Designing a minibinder against carboxylesterase NlhH

The target is carboxylesterase NlhH from Nocardiopsaceae, possibly a single domain of it. The site spans helices, strands and loops, mostly toward the C-terminal end.

Target sequence: MTAQPDPALADYLSTQPDLRWDDTLDLAAERARETAESTAAPRLAEMADVRDTAIPGPDGAPDIPVRVYRPTTEPDLPVALYLHGGGFVVGGLDTHDNATRLLAEQARTVVVAADYRLAPEHTYPAAVEDAFAAYLWVLDNAAELGTDPRRVAVAGDSAGGFLATQVGFMAAERGVRAPFFQLLVYPSTGAGETESARTMADSSGMRPDDMNWYLRTFLGGYPAERLPAYFRPAHAPDLTCQPPTFVLTAELDPLRDDGAGYVRLLRQAGVAAQWRDSPGLVHSFLRFMHAVPAARAAAQPAFDAARAALHGEAA

Starting binder, 68 residues: MSWEDFERLFPTEDARNQVRTFRRQVENGDEPFDLEEFEQSARIFFKRHGVEGSVDDFLEFVRSLLDS

Co-folded model of the target and the binder:
């Protein structure tokens, strides 16, 4: 069956700007617009506590703002580090508030959302080092968080999915305990040219020129020969140390095959991994679950997988 | 043999979490389920953890579930 866009999604998307991502874009205005839209949205889950604080940045970098979501007062919960999407150039604590609230509620986990440094102000490796510093902080501060340091997941959507994979590779490289579980939602894995990238090339905000601009802006002239071998997770030489993984993709997304292909690569390396595609949905659908019931429904398998993994639940 | 019996072969909670994720692949319906890919994945995982002597029993157990 040829997939069709969800009608409510099509209506929602018709109200959204069709941006070209290049050096002429008023990036501050777009950041403000996305924040305003997100803060106006109804909250999709209640929390026992939500706290904004800051944690030490890497190597003398500025403190990293974080938001800590506690779904209940239950002690000794697992914890997920959440890394938001936005092409490394947009997004923050507010833009992904509902995704993190729902993850916390549905997976019965504390969520620590990190407001990592963005490009172009802070180019690679700033975001990956902030993500890793946040991961170390979550491991080292379980008592303060009221969490179990043996059950630390990493989670992220889009660019945040990329960052979640980087945390896992950096942990292995630096002799740090691997994440217990990883949840990747329509992740960027650096697969290169895929069928979905070709067939979905005219997707707003995800056109080839848009994605080239995100990557160029993220790297900021960083020399390619100095990038780690795992910079593109789909080409990493060793996936054997990666944690059990769940990947959620969107059917109408240039990155669909990035996510699906990464599951196959993990499995080929002996890593247990699950995949679920989301019919009729597009890239970034976690950002509009409040407006599109199909997007909310499509996210549920990811939350269920996180709950099962973090609480030792069988099928 | 049960899923729990196979989990107990692994001394760390991290490794046991991987067995539980294998279980979810079998029971929670990746469509279509690729048995050859699953068997290859499991063999690598068991070998990495030094329990490759048990992988044939594990795979026979999984195949019996799929045949039921």
């Amino acid at each position: 069956m040829t997939a069709q866009p969800d009608p409510a999604l099509a209506d929602y998307l018709s109200t959204q700007p069709d941006l070209r991502w290049d050096d002429t874009l008023d990036l501050a205005a777009e950041r403000a617009r996305e924040t305003a839209e997100s803060t106006a949205a109804p909250r999709l889950a209640e929390m026992a506590d939500v706290r904004d604080t800051a944690i030490p940045g890497p190597d003398g970098a500025p403190d990293i703002p974080v938001r800590v979501y506690r779904p209940t007062t239950e002690p000794d919960l697992p914890v997920a580090l959440y890394l938001h999407g936005g092409g490394f150039v947009v997004g923050g604590l507010d833009t992904h508030d509902n995704a993190t609230r729902l993850l916390a509620e549905q997976a019965r986990t504390v969520v620590v959302a990190a407001d990592y440094r963005l490009a172009p102000e802070h180019t690679y490796p700033a975001a990956v080092e902030d993500a890793f510093a946040a991961y170390l902080w979550v491991l080292d501060n379980a008592a303060e968080l009221g969490t179990d340091p043996r059950r630390v997941a990493v989670a992220g959507d889009s660019a945040g999915g990329f960052l979640a994979t980087q945390v896992g590779f950096m942990a292995a490289e630096r002799g740090v305990r691997a994440p217990f579980f990883q949840l990747l939602v329509y992740p960027s894995t650096g697969a290169g040219e895929t069928e979905s990238a070709r067939t979905m090339a005219d997707s707003s905000g995800m056109r080839p020129d848009d994605m080239n601009w995100y990557l160029r802006t993220f790297l900021g002239g960083y020399p390619a020969e100095r990038l780690p071998a795992y910079f593109r997770p789909a080409h990493a030489p060793d996936l054997t140390c990666q944690p059990p993984t769940f990947v959620l993709t969107a059917e109408l997304d240039p990155l669909r095959d990035d996510g699906a292909g990464y599951v196959r690569l993990l499995r080929q390396a002996g890593v247990a991994a699950q995949w679920r595609d989301s019919p009729g949905l597009v890239h970034s659908f976690l950002r509009f679950m409040h407006a599109v019931p199909a997007a909310r429904a499509a996210a549920q398998p990811a939350f269920d997988a996180a709950r099962a993994a973090l609480h030792g639940e069988a099928a | 043999m049960s899923w729990e019996d196979f989990e107990r072969l692994f001394p760390t909670e991290d490794a046991r979490n991987q067995v539980r994720t294998f279980r979810r692949q079998v029971e929670n319906g990746d469509e279509p389920f690729d048995l050859e890919e699953f068997e290859q994945s499991a063999r690598i995982f068991f070998k990495r953890h030094g329990v490759e002597g048990s992988v044939d029993d594990f795979l026979e157990f999984v195949r019996s579930l799929l045949d039921s």

Nothing here is measured: all structures and effects on binding are a model's predictions. Each mutant is made from the incumbent, the best design so far, and compared with it. Substitutions are always in the binder, and target residues are marked as such.

Q: How does S41Y, in helix 3, fare?

A: It ranks far lower, and the starting design stays. S41 hydrogen-bonds to the backbone of target R267, whereas the mutant has no reliable bound structure. Tyrosine is probably too bulky for such a close approach.

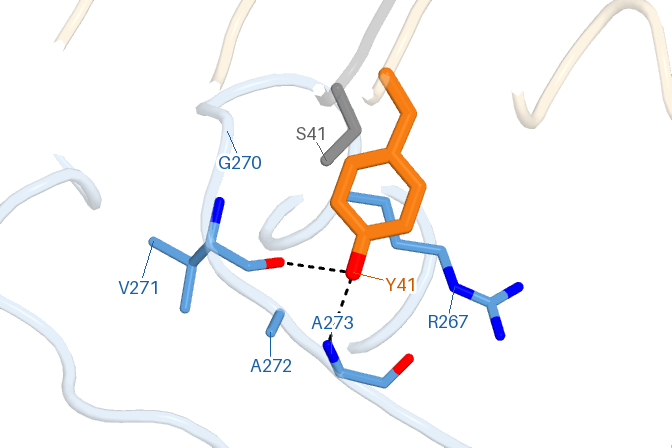
S41Y, with the old side chain gray, the new one orange, and target R267 and G270 to A273 blue. Dashes in these pictures mark polar contacts in a single prediction; the discussion ignores those that don't recur across predictions.

Q: What follows from D14M, R24T, Q25K and E27V, all in helix 2?

A: Predicted affinity falls sharply, so none is kept. D14 forms a salt bridge with target R177, R24 and Q25 hydrogen-bond to target Q274 and A273 respectively, and E27 grazes target A315. Losing those polar links may be responsible, but the mutant cannot be placed with confidence.

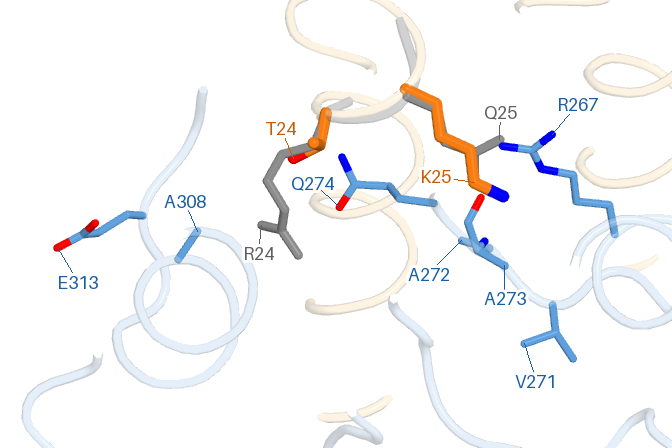
R24T and Q25K, laid onto the earlier pose, near target R267, A273 and Q274.

Q: What about D14R and N17L in helix 2, P32L in the following loop and I44L in helix 3?

A: The set is computed to be favorable, giving a new incumbent. R14 trades the salt bridge to target R177 for a backbone hydrogen bond to target A178 and contact with target F180 and P244. L17 loses a backbone bond but nestles among target F180, F181, P244 and A309. Unlike the proline, L32 holds steadily against target A260, V263, R264 and W275, while L44 keeps the isoleucine's partners. Covering more nonpolar surface plausibly helps, though no substitution is isolated.

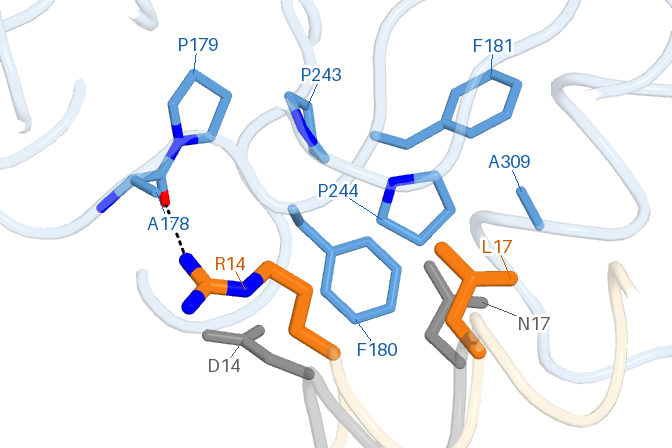
N17L and D14R beside target A178, F180, F181 and P244.

Q: Does Q18N, in helix 2, change the ranking?

A: It ranks higher and is carried forward. Shorter by one methylene, asparagine keeps the backbone hydrogen bond to target A272, releases target G270 and V271, and meets target P244. The smaller amide seems to fit this spot better.

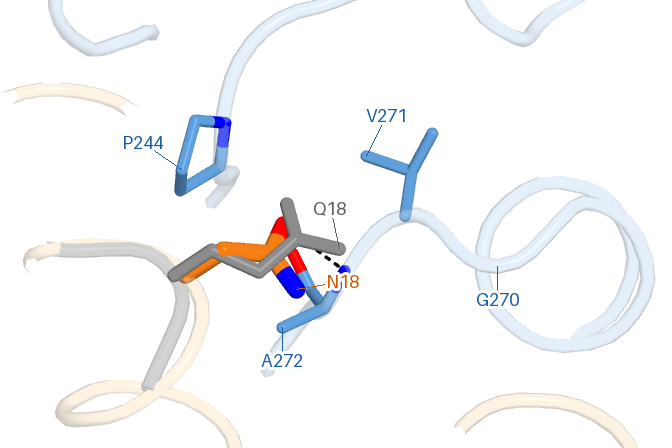
Q18N with target P244, G270, V271 and A272.

Q: How do E13S in helix 2, E31K and L32I in the loop, and F45Y in helix 3 compare?

A: The mutant is far inferior by the score and is dropped. In the incumbent, E13 brushes target F180, E31 and L32 lie against target W275, and F45 meets target G270. Branching at position 32 or an added hydroxyl at 45 might disturb the fit, but no dependable pose emerges to tell.

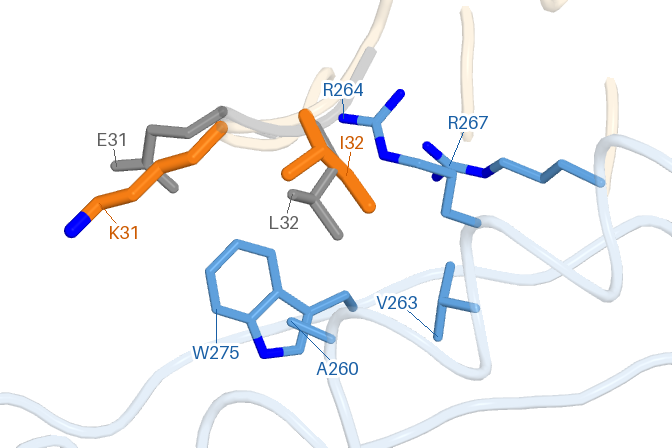
L32I and E31K near target A260, V263, R264 and W275.

Q: What is the effect of D30S in the loop with E37D, S41F and F45L in helix 3?

A: It is computed to be strongly unfavorable, and the incumbent stands. D30 and E37 form salt bridges with target R267 and R264 respectively; where their replacements sit is uncertain. An aromatic ring at position 41 is again suspect, though lost charge pairing could also contribute.

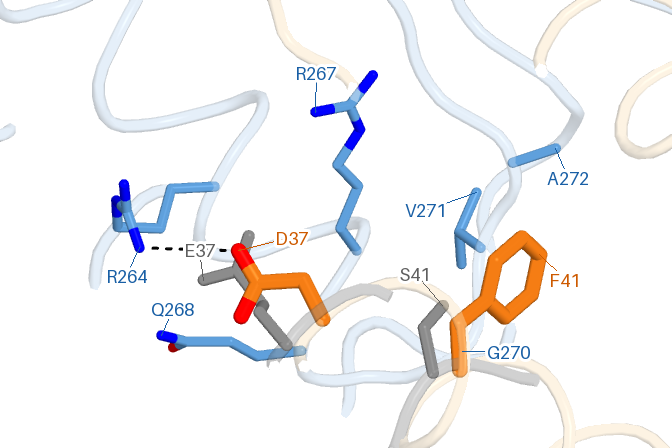
S41F and E37D alongside target R264, R267 and Q268.

Q: What does E13D do alone?

A: Predicted affinity is essentially unchanged, so the incumbent remains. Where E13 only skims target F180, D13 rests against it and forms a salt bridge with target R150. The added contacts bring no clear benefit, perhaps because water competes for surface charges.

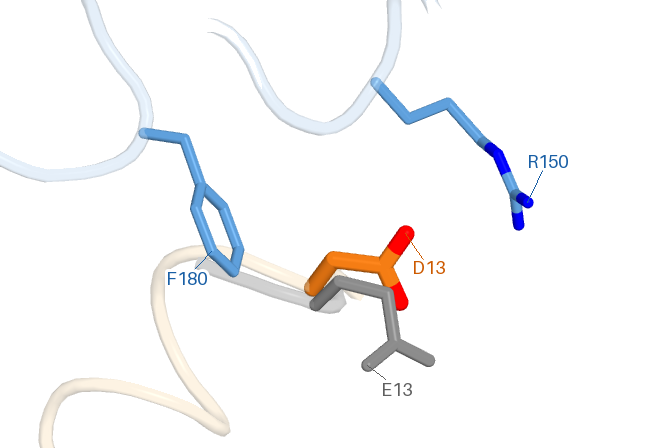
E13D with target R150 and F180.

Q: And E13D together with Q25M and N28E in helix 2 and S64D in helix 4?

A: Predicted affinity rises, and this mutant becomes the incumbent. M25 gives up a backbone hydrogen bond to target A273 but lays its flexible, nonpolar chain across target R267, A272 and A273. E28 turns a glancing contact with target Q274 into a hydrogen bond. D13 leans on target F180, and position 64 stays off the interface. Since E13D alone is neutral, positions 25 and 28 are likelier contributors, though neither is tested separately.

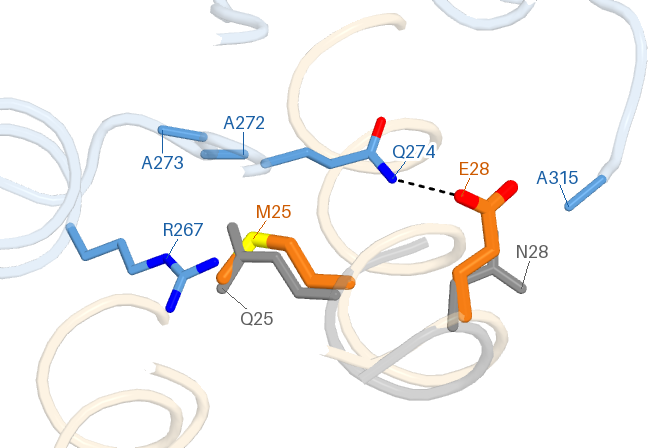
Q25M and N28E beside target R267, A272, A273 and Q274.

Q: Where does a mutant with R20T and R23H in helix 2, plus D30L and L44A, rank?

A: Far lower, and it is discarded. R20, R23 and L44 touch target G312, A314 and A269 respectively, R23 only faintly. D30 pairs with target R267 and hydrogen-bonds to the backbone of target W275. A leucine side chain can do neither, which may help explain why no convincing complex is predicted.

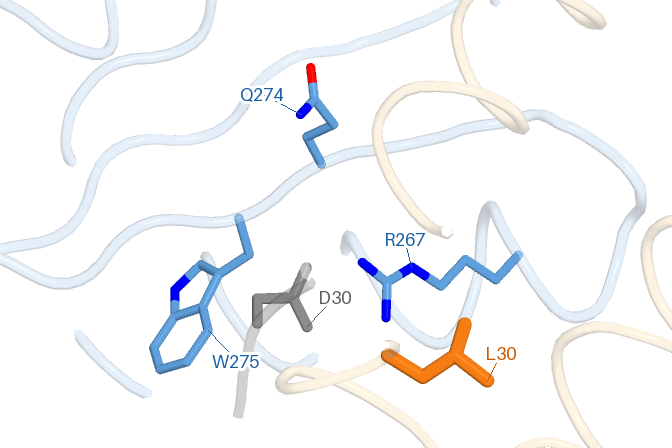
D30L, laid onto the earlier pose, with target R267, Q274 and W275.

Q: What happens with E31F in the loop?

A: Predicted affinity falls, so E31 stays. Phenylalanine extends glutamate's contact with target W275 to target R276 and D277, but the binder's D30 no longer rests on that tryptophan. The ring may gain its contacts at its neighbor's expense.

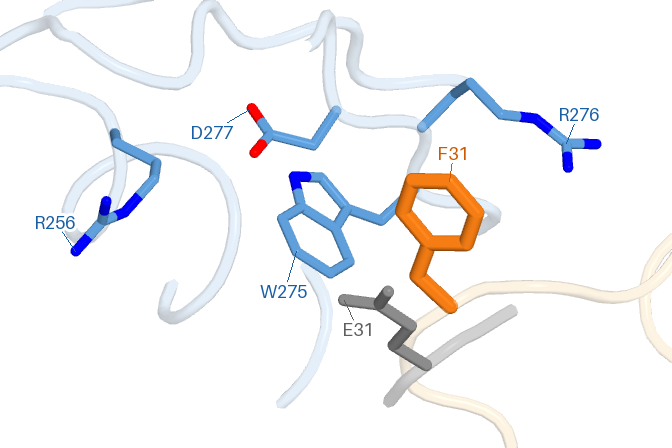
E31F among target R256, W275, R276 and D277.

Q: How does R23M fare with the loop substitutions E31R, L32V and F33L?

A: The combination is computed to be highly unfavorable and is not kept. M23 reaches target A315, but positions 31 to 33 make no lasting contact, leaving the patch that L32 covers around target V263 and W275. Disengagement of this stretch is the likely cost.

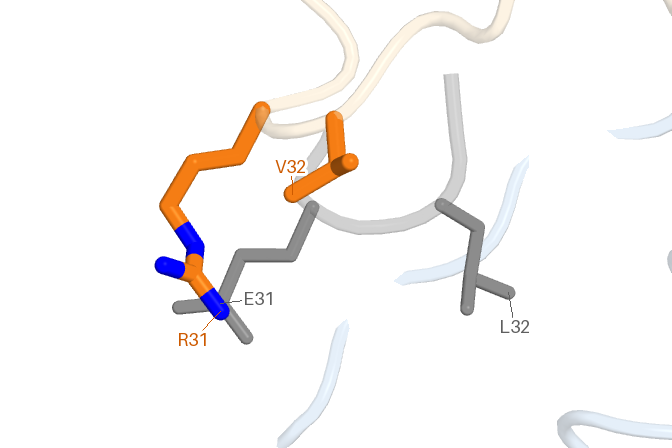
L32V and E31R, with the old binder laid onto the new pose.

Q: What does F22N do in helix 2?

A: It is inferior by the score, and F22 is retained. The ring sits against target A272, which asparagine hardly reaches. A small polar group presumably covers alanine's methyl less well.

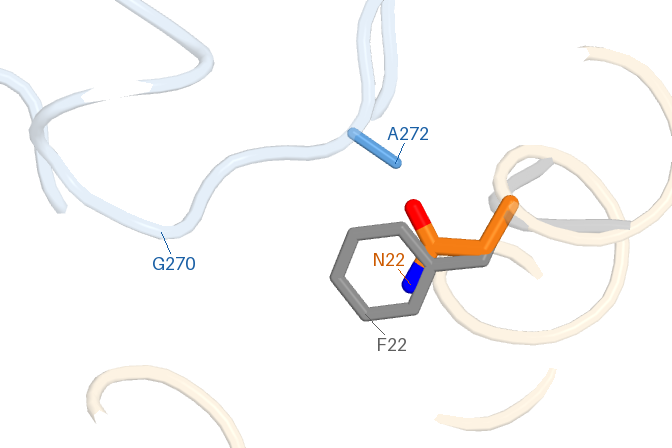
F22N near target G270 and A272.

Q: What if R14D, N18Q, M25Q and L44I restore their starting residues?

A: The mutant ranks lower, leaving the incumbent in place. D14 regains the salt bridge to target R177, Q18 and Q25 recover their backbone hydrogen bonds, and I44 touches target G270. However, R14's contacts around target F180 and P244 vanish, suggesting that close packing outweighs these polar links.

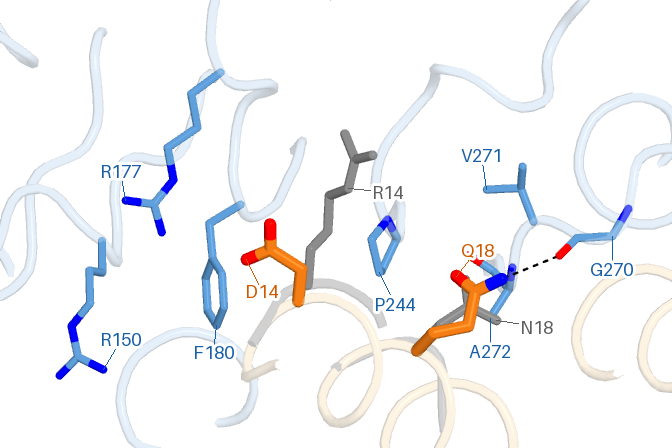
N18Q and R14D with target R177, F180, P244 and A272.

Q: What results from L17A, N18K, E28N and L32P?

A: Predicted affinity falls steeply, and the incumbent holds. The substitutions remove two well-seated leucines, N18's amide at target A272 and E28's carboxylate at target Q274. Any of these losses could matter, and there is no trustworthy pose to distinguish them.

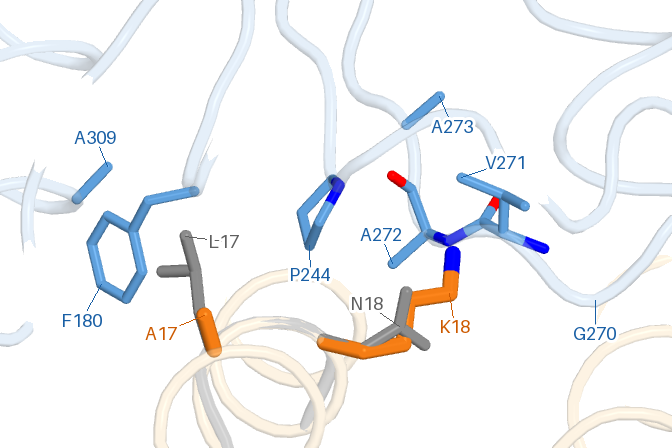
N18K and L17A, laid onto the earlier pose, near target F180, P244 and A272.

The best design ranks far higher than the start and has a confidently predicted interface. It carries E13D, D14R, N17L, Q18N, Q25M, N28E, P32L, I44L and S64D.

Final sequence: MSWEDFERLFPTDRARLNVRTFRRMVEEGDELFDLEEFEQSARLFFKRHGVEGSVDDFLEFVRDLLDS

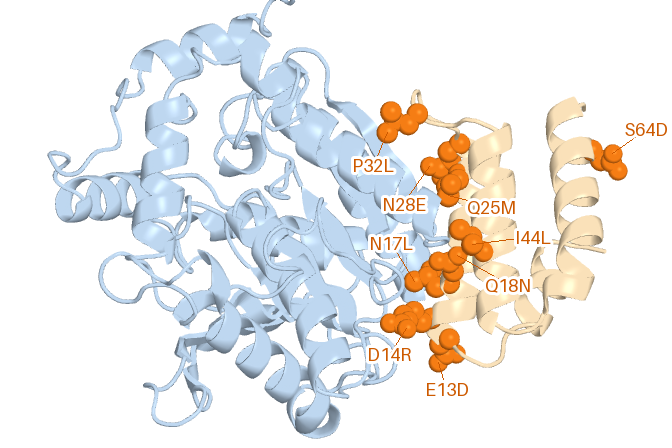
The whole final complex, with the target pale blue, the binder pale orange and side chains that differ from the start as orange spheres.

The predictions favor a binder that covers two largely nonpolar patches: L17 and the long R14 chain near target F180 and P244, and L32 near target V263 and W275. Between them, target A272 suits a short amide at binder position 18 and nonpolar side chains at 22 and 25. Acidic D30 and E37 complement target R267 and R264, while R24 and E28 hydrogen-bond to target Q274.

Single substitutions argue against tyrosine at 41, phenylalanine at 31 and asparagine at 22. Combined ones suggest, less surely, not shrinking L17 or L32 and not removing the charge of D30. Throughout, predicted affinity appears to depend more on fit than on simply adding contacts.